# Redesigning a minibinder for an Actinocrinis acyl carrier protein

The target is acyl carrier protein from Actinocrinis sp.

Target sequence: MNARMLTLAPEQREAALREWLVHRLARYLGRLDIDPLVPLAEYGIDSLVALNLYGDVEEELGLPVDVTVVLDYPTVAALAEHLSQQADDSRAQSGTIAPGGTPPRDGRNSERSRP

Starting binder sequence: MKEKELEKEIEELVELLQEFFKLLLSYIHYRNNGHFPHGGPHTQPKFKRMVKELRKKLRKLQSNNPDKMKILKKKLKEKEKKMKKKKKKKK

Folding the sequences together gives this model.
């Protein structure tokens, strides 16, 4: 599910990234109640959680993000939006999904197909 | 026994995590103000290498000695709590 969610249309990708981030944070903090709109600082994020979240983003998603990303985007919702935009830049650069700009079949009504 | 070696490793990891966080905050301060108050700027490749090395050691500790990982987390929280107290007193 990890890198495959990056091939989704931007809106679906952002939602999948939110769920992915919630699951990772829930595991780091031992909680089940992570709200994407609540600032991460309210959950008591320390240097260890910040390290692990950034590391999981880089290692599992393969996105070239700054190490400061967890502090720069202080909610799951903001972070997911940023990561979704980064995936667009990375995908366009590598061209790994589809030659000629046609995504997998189910992306027909994505932002890519609209002028 | 190997208990003493693990305790030494835990203290080293706590110190590295503290150094990582200190450098991260200094980098943000430099980026926002154009000045680096505690030294020169650190590049993203250096930060990324630190993260990879720290995570490798932390994952190994968690896998081999989950109880020691709990000790590490306690020590880290204690050190970060002391930093907050010092800041509050200044205000």

Every structure and binding verdict here comes from computation rather than experiment.

## p.Phe20Trp/p.Leu76Asn

Does p.Phe20Trp/p.Leu76Asn favour binding or disfavour it? The prediction is that it favours it. The binder's enlarged ring at position 20 keeps target Leu51 and trades Val67 for Ala50. Position 76 exchanges a nonpolar contact with target Leu48 for a hydrogen bond to Ser47, whose hydroxyl suits an amide partner. Either change could be responsible, and both enter the parent sequence, the best design so far.

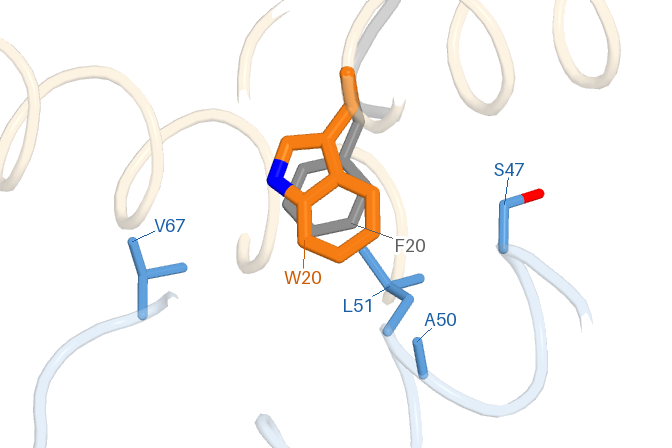
p.Phe20Trp, with the old side chain gray, the new one orange, and target Ser47, Ala50, Leu51 and Val67 blue. Throughout, dashed lines are the polar contacts of just the one model drawn; the description keeps to bonds found in a majority of the models.

## p.Phe21Tyr/p.Glu80His/p.Lys84Leu

Can p.Phe21Tyr/p.Glu80His/p.Lys84Leu be regarded as beneficial for engaging the target? Yes, a benefit is predicted. Binder His80 keeps the hydrogen bond to target Ser47's backbone while removing a negative charge beside target Asp46, plausibly relieving repulsion. Binder Tyr21 retains contact with target Ser47 and Leu71, and binder Leu84 has no lasting partner. All three changes join the parent sequence, their individual effects unresolved.

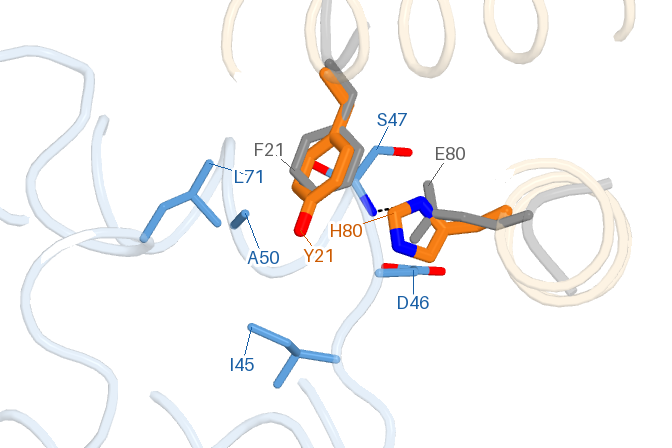
p.Glu80His/p.Phe21Tyr beside target Ile45, Asp46, Ser47, Ala50 and Leu71.

## p.Leu17Val/p.Leu58Gln/p.Glu78Val

How is the thermodynamic favourability of binding affected by p.Leu17Val/p.Leu58Gln/p.Glu78Val? It is predicted to fall sharply, so the parent sequence stays. The binder's shorter Val17 keeps target Leu48 but loses Ser47 and Leu51. Binder Gln58 hydrogen-bonds to target Asn52, but lays a polar side chain against Leu48 and Leu51, which may be costly. Binder Trp20 also rearranges, while position 78 remains outside the interface.

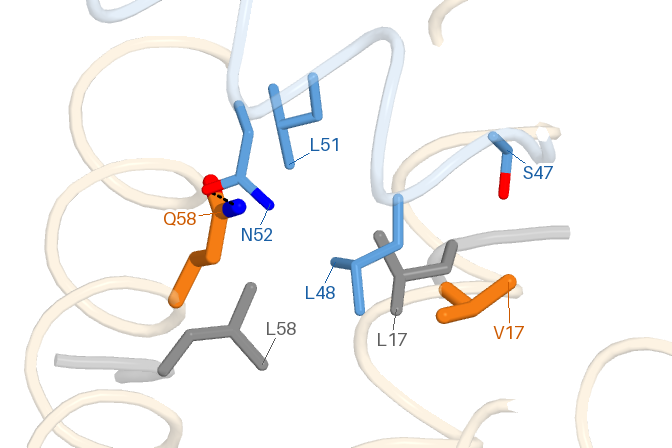
p.Leu58Gln/p.Leu17Val with target Ser47, Leu48, Leu51 and Asn52.

## p.Leu13Ile/p.Glu15Ser/p.Ile28Lys

Does p.Leu13Ile/p.Glu15Ser/p.Ile28Lys help binding or hinder it? It greatly hinders predicted binding, and the candidate cannot be placed reliably on the target. Of the replaced binder residues, only Ile28 makes steady contact, against target Thr68 and Leu71. Putting a charge on that largely nonpolar patch is a likely cause, though this is an inference.

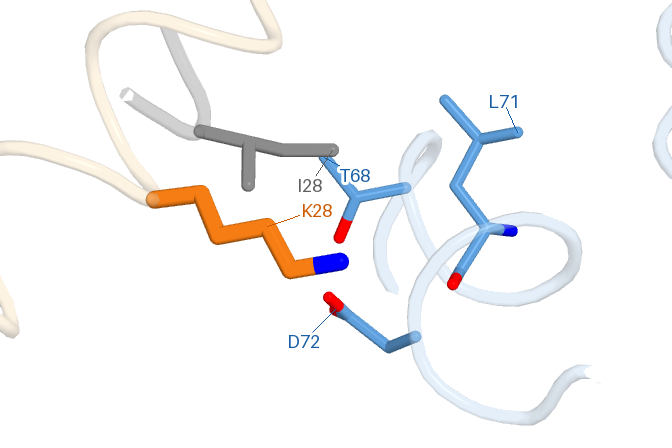
p.Ile28Lys overlaid on the parent's pose, near target Thr68, Leu71 and Asp72.

## p.Gln44Ala/p.Leu58Gln

Is p.Gln44Ala/p.Leu58Gln beneficial for engagement? No, it is modelled as highly detrimental. Binder Ala44 gives up contact with target Asp66 and a hydrogen bond to the Val67 backbone. Binder Gln58 again reaches target Asn52, but the pose shifts, and binder Trp20 leaves target Ala50 for Ser47 and Val67. New hydrogen bonds evidently need not make a better interface.

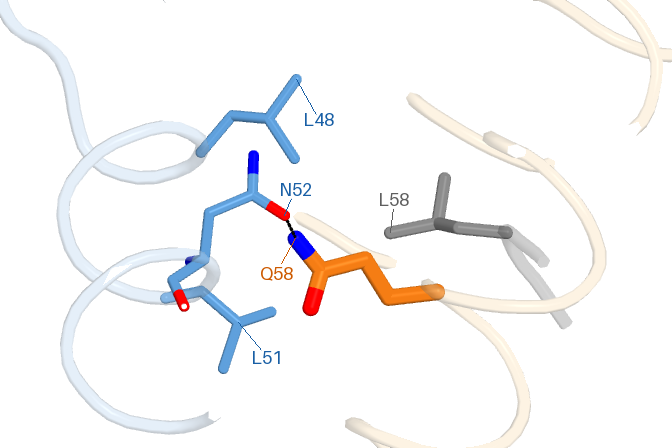
p.Leu58Gln beside target Leu48, Leu51 and Asn52.

## p.Arg31Gln/p.Arg55Lys

What happens to the favourability of binding with p.Arg31Gln/p.Arg55Lys? It drops steeply in the calculation. Binder Gln31 hydrogen-bonds to target Thr68 but forfeits the salt bridge to Asp72. Binder Lys55 still pairs with target Asp56, yet loses Glu59 and Asn52. Arginine's broad guanidinium group can serve more partners than lysine's amine, which may explain part of the loss.

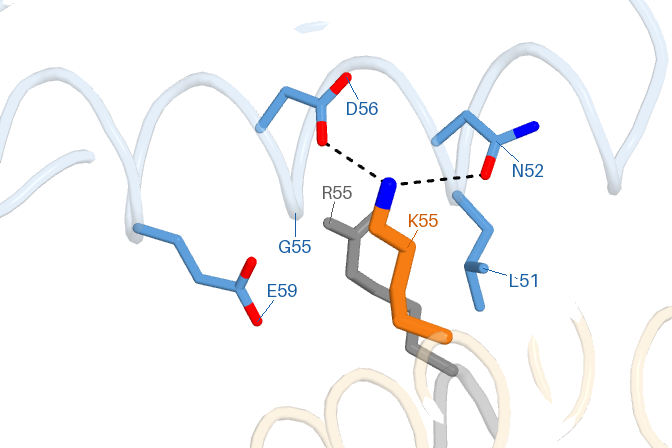
p.Arg55Lys among target Leu51, Asn52, Gly55, Asp56 and Glu59.

## p.Leu16Glu/p.Tyr27Arg/p.Phe47Leu

Does p.Leu16Glu/p.Tyr27Arg/p.Phe47Leu favour binding or disfavour it? It strongly disfavours it in the model, which yields no trustworthy placement. In the parent, binder Tyr27 rests on target Thr68 and binder Phe47 on target Val67. Binder Leu16 has no steady target partner, though a charge there might disturb the binder's own fold. The cause remains open.

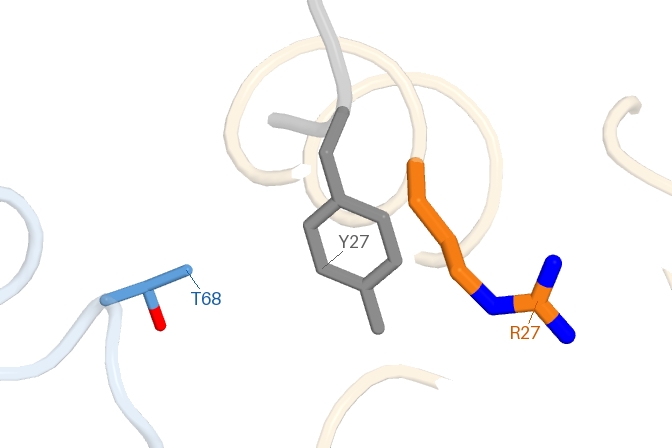
p.Tyr27Arg overlaid on the parent's pose, beside target Thr68.

## p.Leu17Ile/p.Gln44Ala

Can p.Leu17Ile/p.Gln44Ala be counted as beneficial? No, it is predicted to be inconsequential, and the parent sequence stands. Binder Ile17 keeps target Ser47 and Leu48 while losing Leu51, and binder Ala44 again releases target Asp66 and Val67. Those lost contacts seem dispensable, which points to p.Leu58Gln as the problem in the earlier pairing with p.Gln44Ala.

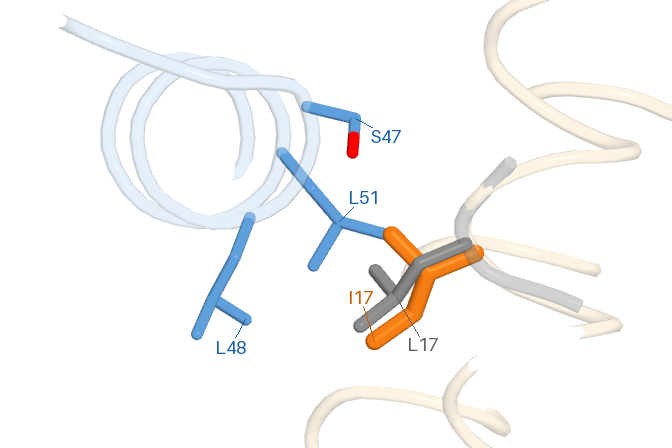
p.Leu17Ile with target Ser47, Leu48 and Leu51.

## p.Gln44Lys/p.Leu58Gln/p.His80Asp

How does p.Gln44Lys/p.Leu58Gln/p.His80Asp affect the favourability of binding? A large fall is predicted, with no dependable structure of the complex. Binder Asp80 would restore a negative charge near target Asp46, so repulsion is plausible. However, the candidate also replaces the binder's Gln44 and Leu58, which contact target Asp66 and Leu48 respectively, so no single change can be blamed.

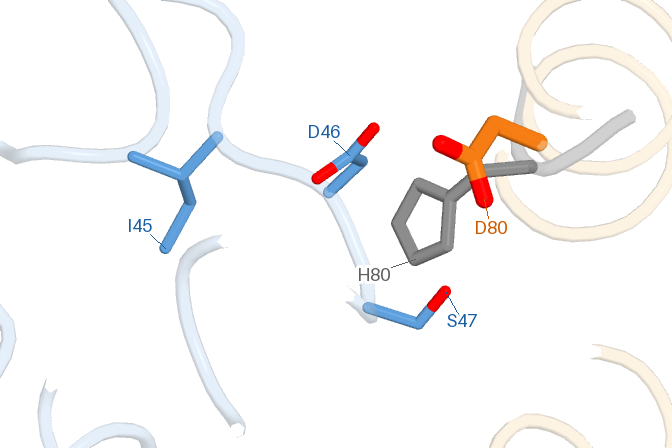
p.His80Asp overlaid on the parent's pose, near target Ile45, Asp46 and Ser47.

## p.Gln18Leu/p.Gln44Ala/p.Lys77Ala

Does p.Gln18Leu/p.Gln44Ala/p.Lys77Ala work for binding or against it? Neither, it seems from the prediction, and the changes are not kept. Binder Leu18 and Ala44 lose hydrogen bonds to target Ser47 and Val67 respectively. Binder Ala77 retains its bond to target Asp46, since a backbone interaction does not need lysine's side chain.

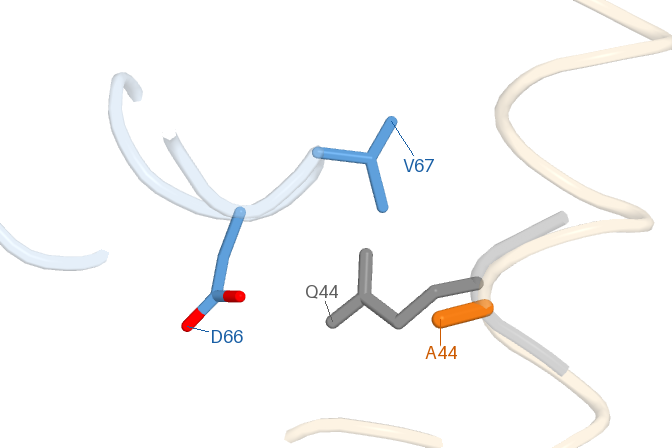
p.Gln44Ala beside target Asp66 and Val67.

## p.Leu17Val/p.Phe47Leu/p.Lys77Ala

Can p.Leu17Val/p.Phe47Leu/p.Lys77Ala be regarded as beneficial? Yes, computed binding improves, and this candidate becomes the parent sequence. Binder Val17 holds target Ser47 and Leu48 but loses Leu51, binder Leu47 still meets target Val67, and binder Ala77 keeps the backbone bond to target Asp46. These contacts do not explain the gain. Each change has already appeared in a discarded candidate, so a group's result is a poor verdict on its members.

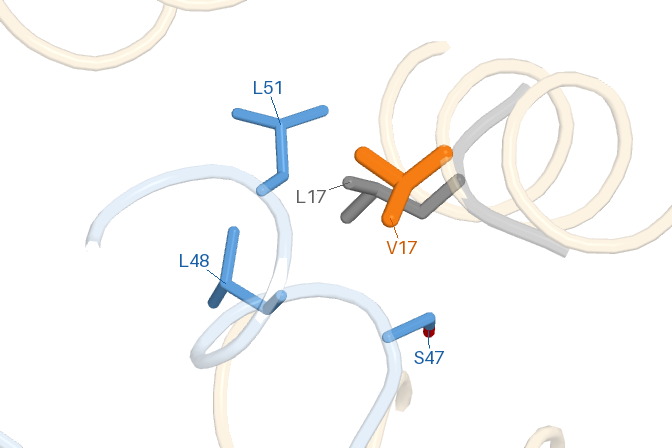
p.Leu17Val with target Ser47, Leu48 and Leu51.

## p.His42Arg/p.Leu58Gln/p.Ser63Gly

How does binding respond to p.His42Arg/p.Leu58Gln/p.Ser63Gly? Its modelled favourability goes down a long way. Binder Gln58 leaves target Leu48 for Leu51 and Asn52, and binder Trp20 again moves from target Ala50 to Ser47 and Val67. Binder positions 42 and 63 make no steady target contact, although glycine could loosen the second helix.

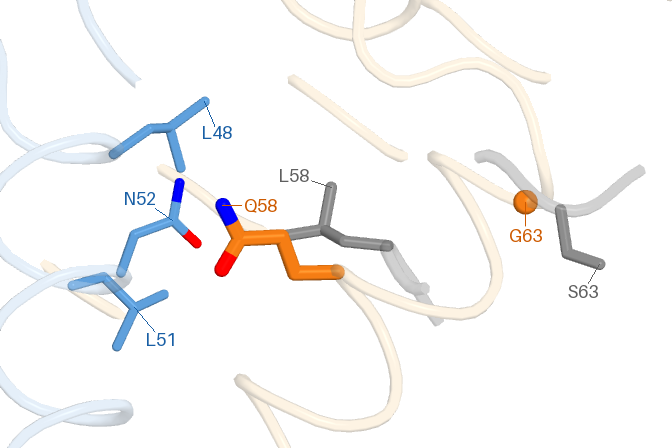
p.Leu58Gln/p.Ser63Gly with target Leu48, Leu51 and Asn52.

## p.Glu53Lys/p.Leu54Ile/p.Leu58Gln

Does p.Glu53Lys/p.Leu54Ile/p.Leu58Gln favour binding or disfavour it? Neither, by the calculation, so the parent sequence remains. Binder Lys53 stays off the interface and Ile54 keeps target Leu51. Binder Gln58 trades target Leu48 for Asn52, while binder Leu72 takes over from Lys73 against target Leu48. Binder Trp20 loses target Ala50 without taking new partners. The cost of glutamine at 58 may therefore depend on how its surroundings adjust.

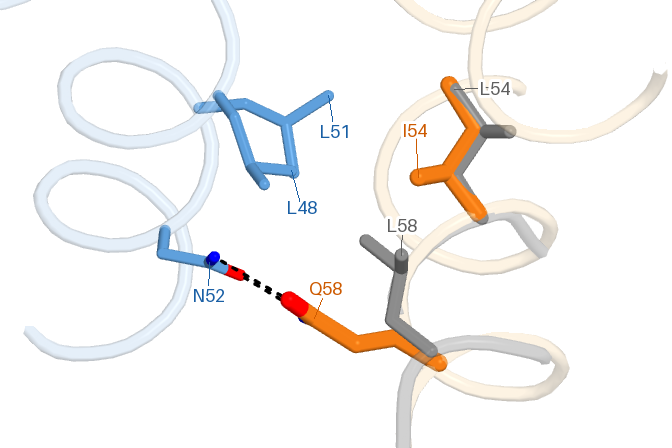
p.Leu58Gln/p.Leu54Ile beside target Leu48, Leu51 and Asn52.

## p.Arg31Asn/p.Gln44Tyr/p.Lys73Ile

Is p.Arg31Asn/p.Gln44Tyr/p.Lys73Ile good for engagement? No, it is predicted to be severely detrimental. The binder's short, neutral Asn31 loses target Thr68 and Asp72. Binder Tyr44 hydrogen-bonds to target Asp66 instead of the Val67 backbone, and binder Ile73 only grazes target Tyr28 and Leu48. Losing binder Arg31 again accompanies a large decline, suggesting that its salt bridge matters.

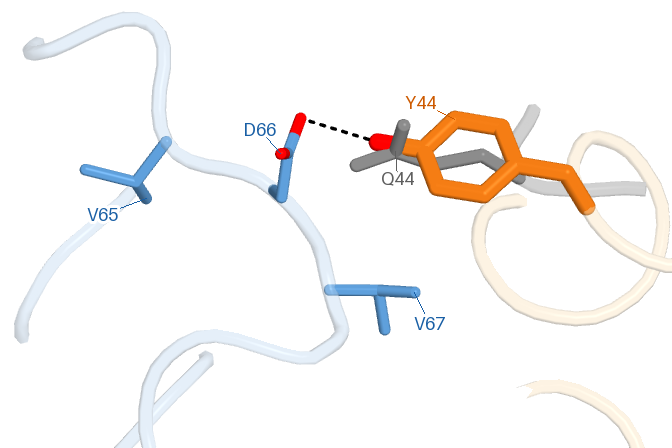
p.Gln44Tyr with target Val65, Asp66 and Val67.

## p.Gln44Asn/p.Leu72Lys

How is the favourability of binding affected by p.Gln44Asn/p.Leu72Lys? It goes down markedly in the model. Binder Asn44 hydrogen-bonds to target Asp66 but loses Val67, and binder Lys72 gives up a glancing contact with target Leu48. Since alanine can be tolerated at 44, a charge at 72 that upsets the binder's internal packing is a reasonable, untested suspect.

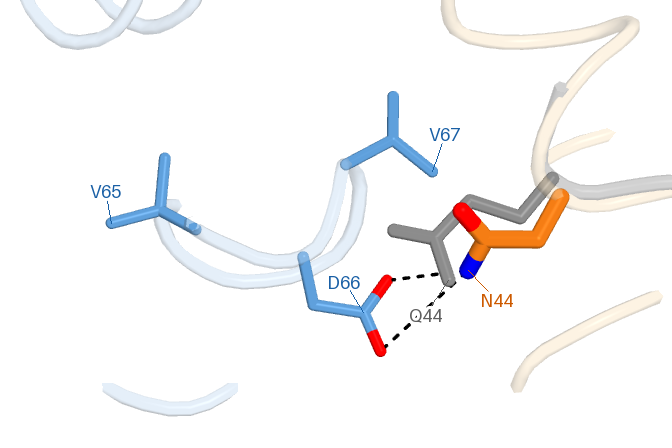
p.Gln44Asn near target Val65, Asp66 and Val67.

## p.Gln18Leu/p.Tyr27Arg/p.Lys90Gln

Does p.Gln18Leu/p.Tyr27Arg/p.Lys90Gln help binding or hinder it? Little difference is predicted, and the parent sequence stays. Binder Arg27 keeps target Thr68 and adds a salt bridge to Asp66, while binder Leu18 loses the hydrogen bond to target Ser47. Position 90 has no partner. Gains and losses may cancel, or each may be small.

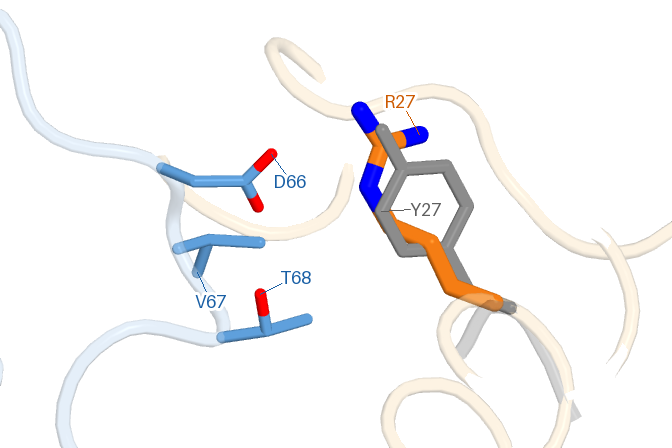
p.Tyr27Arg beside target Asp66, Val67 and Thr68.

## p.Gln44Phe/p.Val51Ala/p.Ala77Lys

Can p.Gln44Phe/p.Val51Ala/p.Ala77Lys be called beneficial? No, its computed effect is detrimental. Binder Phe44 lies against target Asp66 and Val67, but its ring cannot replace glutamine's hydrogen bond. Binder Ala51 keeps target Tyr54 and loses target Leu51, possibly leaving a gap in the hydrophobic centre. Binder Lys77 now merely brushes target Asp46.

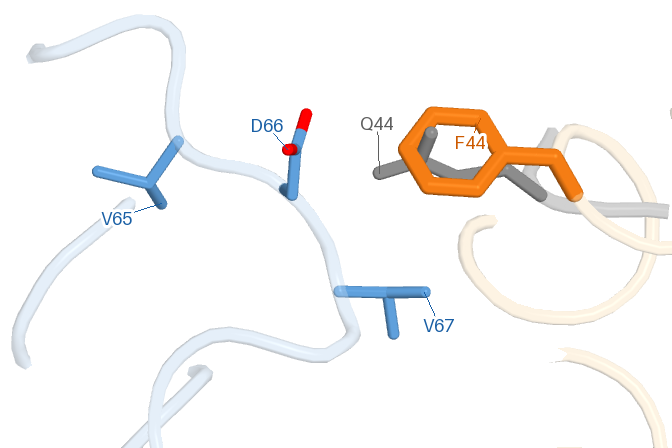
p.Gln44Phe with target Val65, Asp66 and Val67.

## p.Tyr21Leu/p.Gly39Ile/p.His80Glu

What does p.Tyr21Leu/p.Gly39Ile/p.His80Glu do to the favourability of binding? It is essentially unaffected in the prediction, so nothing is carried forward. Binder Leu21 loses target Leu71, and the binder's loop residue Ile39 has no steady partner. Binder Glu80 returns a like charge beside target Asp46 but adds a hydrogen bond to Ser47, perhaps compensating. An acid here can thus be accommodated.

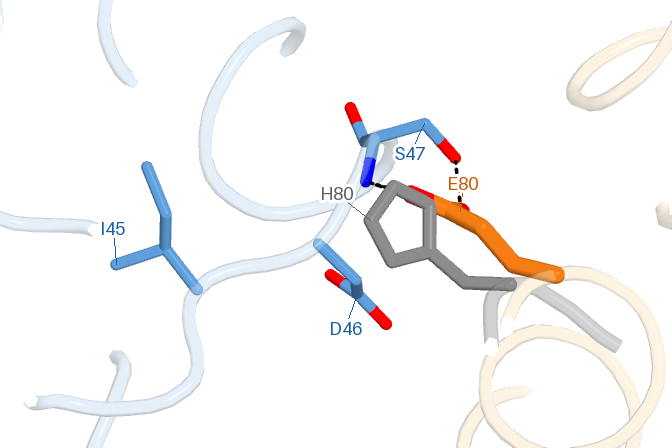
p.His80Glu beside target Ile45, Asp46 and Ser47.

## p.Arg55Trp/p.Arg59Lys

Does p.Arg55Trp/p.Arg59Lys favour binding or disfavour it? It is predicted to disfavour it heavily. Binder Trp55 spreads over target Leu51, Tyr54, Gly55, Glu58 and Val67, but sacrifices the polar links to Asn52, Asp56 and Glu59. Binder Lys59 pairs with target Glu58 instead of Glu59, and the pose shifts. Added bulk seems a poor substitute for charge pairing on this acidic surface.

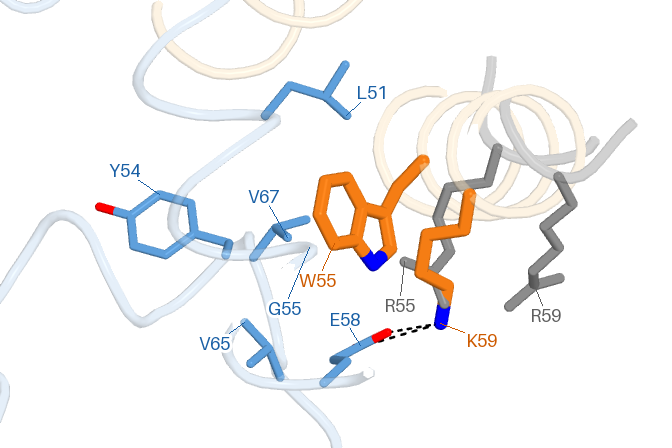
p.Arg55Trp/p.Arg59Lys, with the parent overlaid on the new pose, near target Leu51, Tyr54, Gly55, Glu58, Val65 and Val67.

## What does this target want from a binder?

The best design carries p.Leu17Val/p.Phe20Trp/p.Phe21Tyr/p.Phe47Leu/p.Leu76Asn/p.Lys77Ala/p.Glu80His/p.Lys84Leu. Its interface is confidently modelled, and its predicted binding is far better than the starting design's.

Final binder sequence: MKEKELEKEIEELVELVQEWYKLLLSYIHYRNNGHFPHGGPHTQPKLKRMVKELRKKLRKLQSNNPDKMKILKKKNAEKHKKMLKKKKKKK

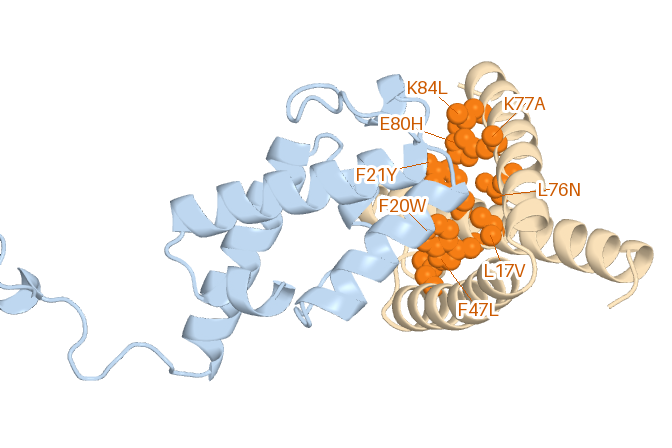
The final complex, with the target pale blue, the binder pale orange and side chains that differ from the start as orange spheres.

The predictions favour a hydrophobic centre. Binder Val17, Trp20, Val51, Leu54 and Leu58 cover target Leu48, Ala50, Leu51 and Tyr54, while binder Tyr21, Leu24, Tyr27, Ile28 and Leu47 cover target Val67, Thr68 and Leu71.

Around it, they favour arginines facing acids: binder Arg31 at target Asp72, and binder Arg55 at target Asp56 and Glu59, supported by binder Arg59. At target Asp46 and Ser47 they lean towards neutral hydrogen-bonding partners, such as binder Asn76 and His80, although glutamate at 80 can be tolerated. Binder positions 18 and 27 allow some variation, and position 44 accepts glutamine or alanine.

Because the changes come in groups, the warnings are inferences. The predictions argue against replacing binder Arg31 or Arg55, shrinking Val51, or placing charges at positions 16, 28 and 72. They also usually prefer leucine to glutamine at binder position 58, despite the hydrogen bond that glutamine offers.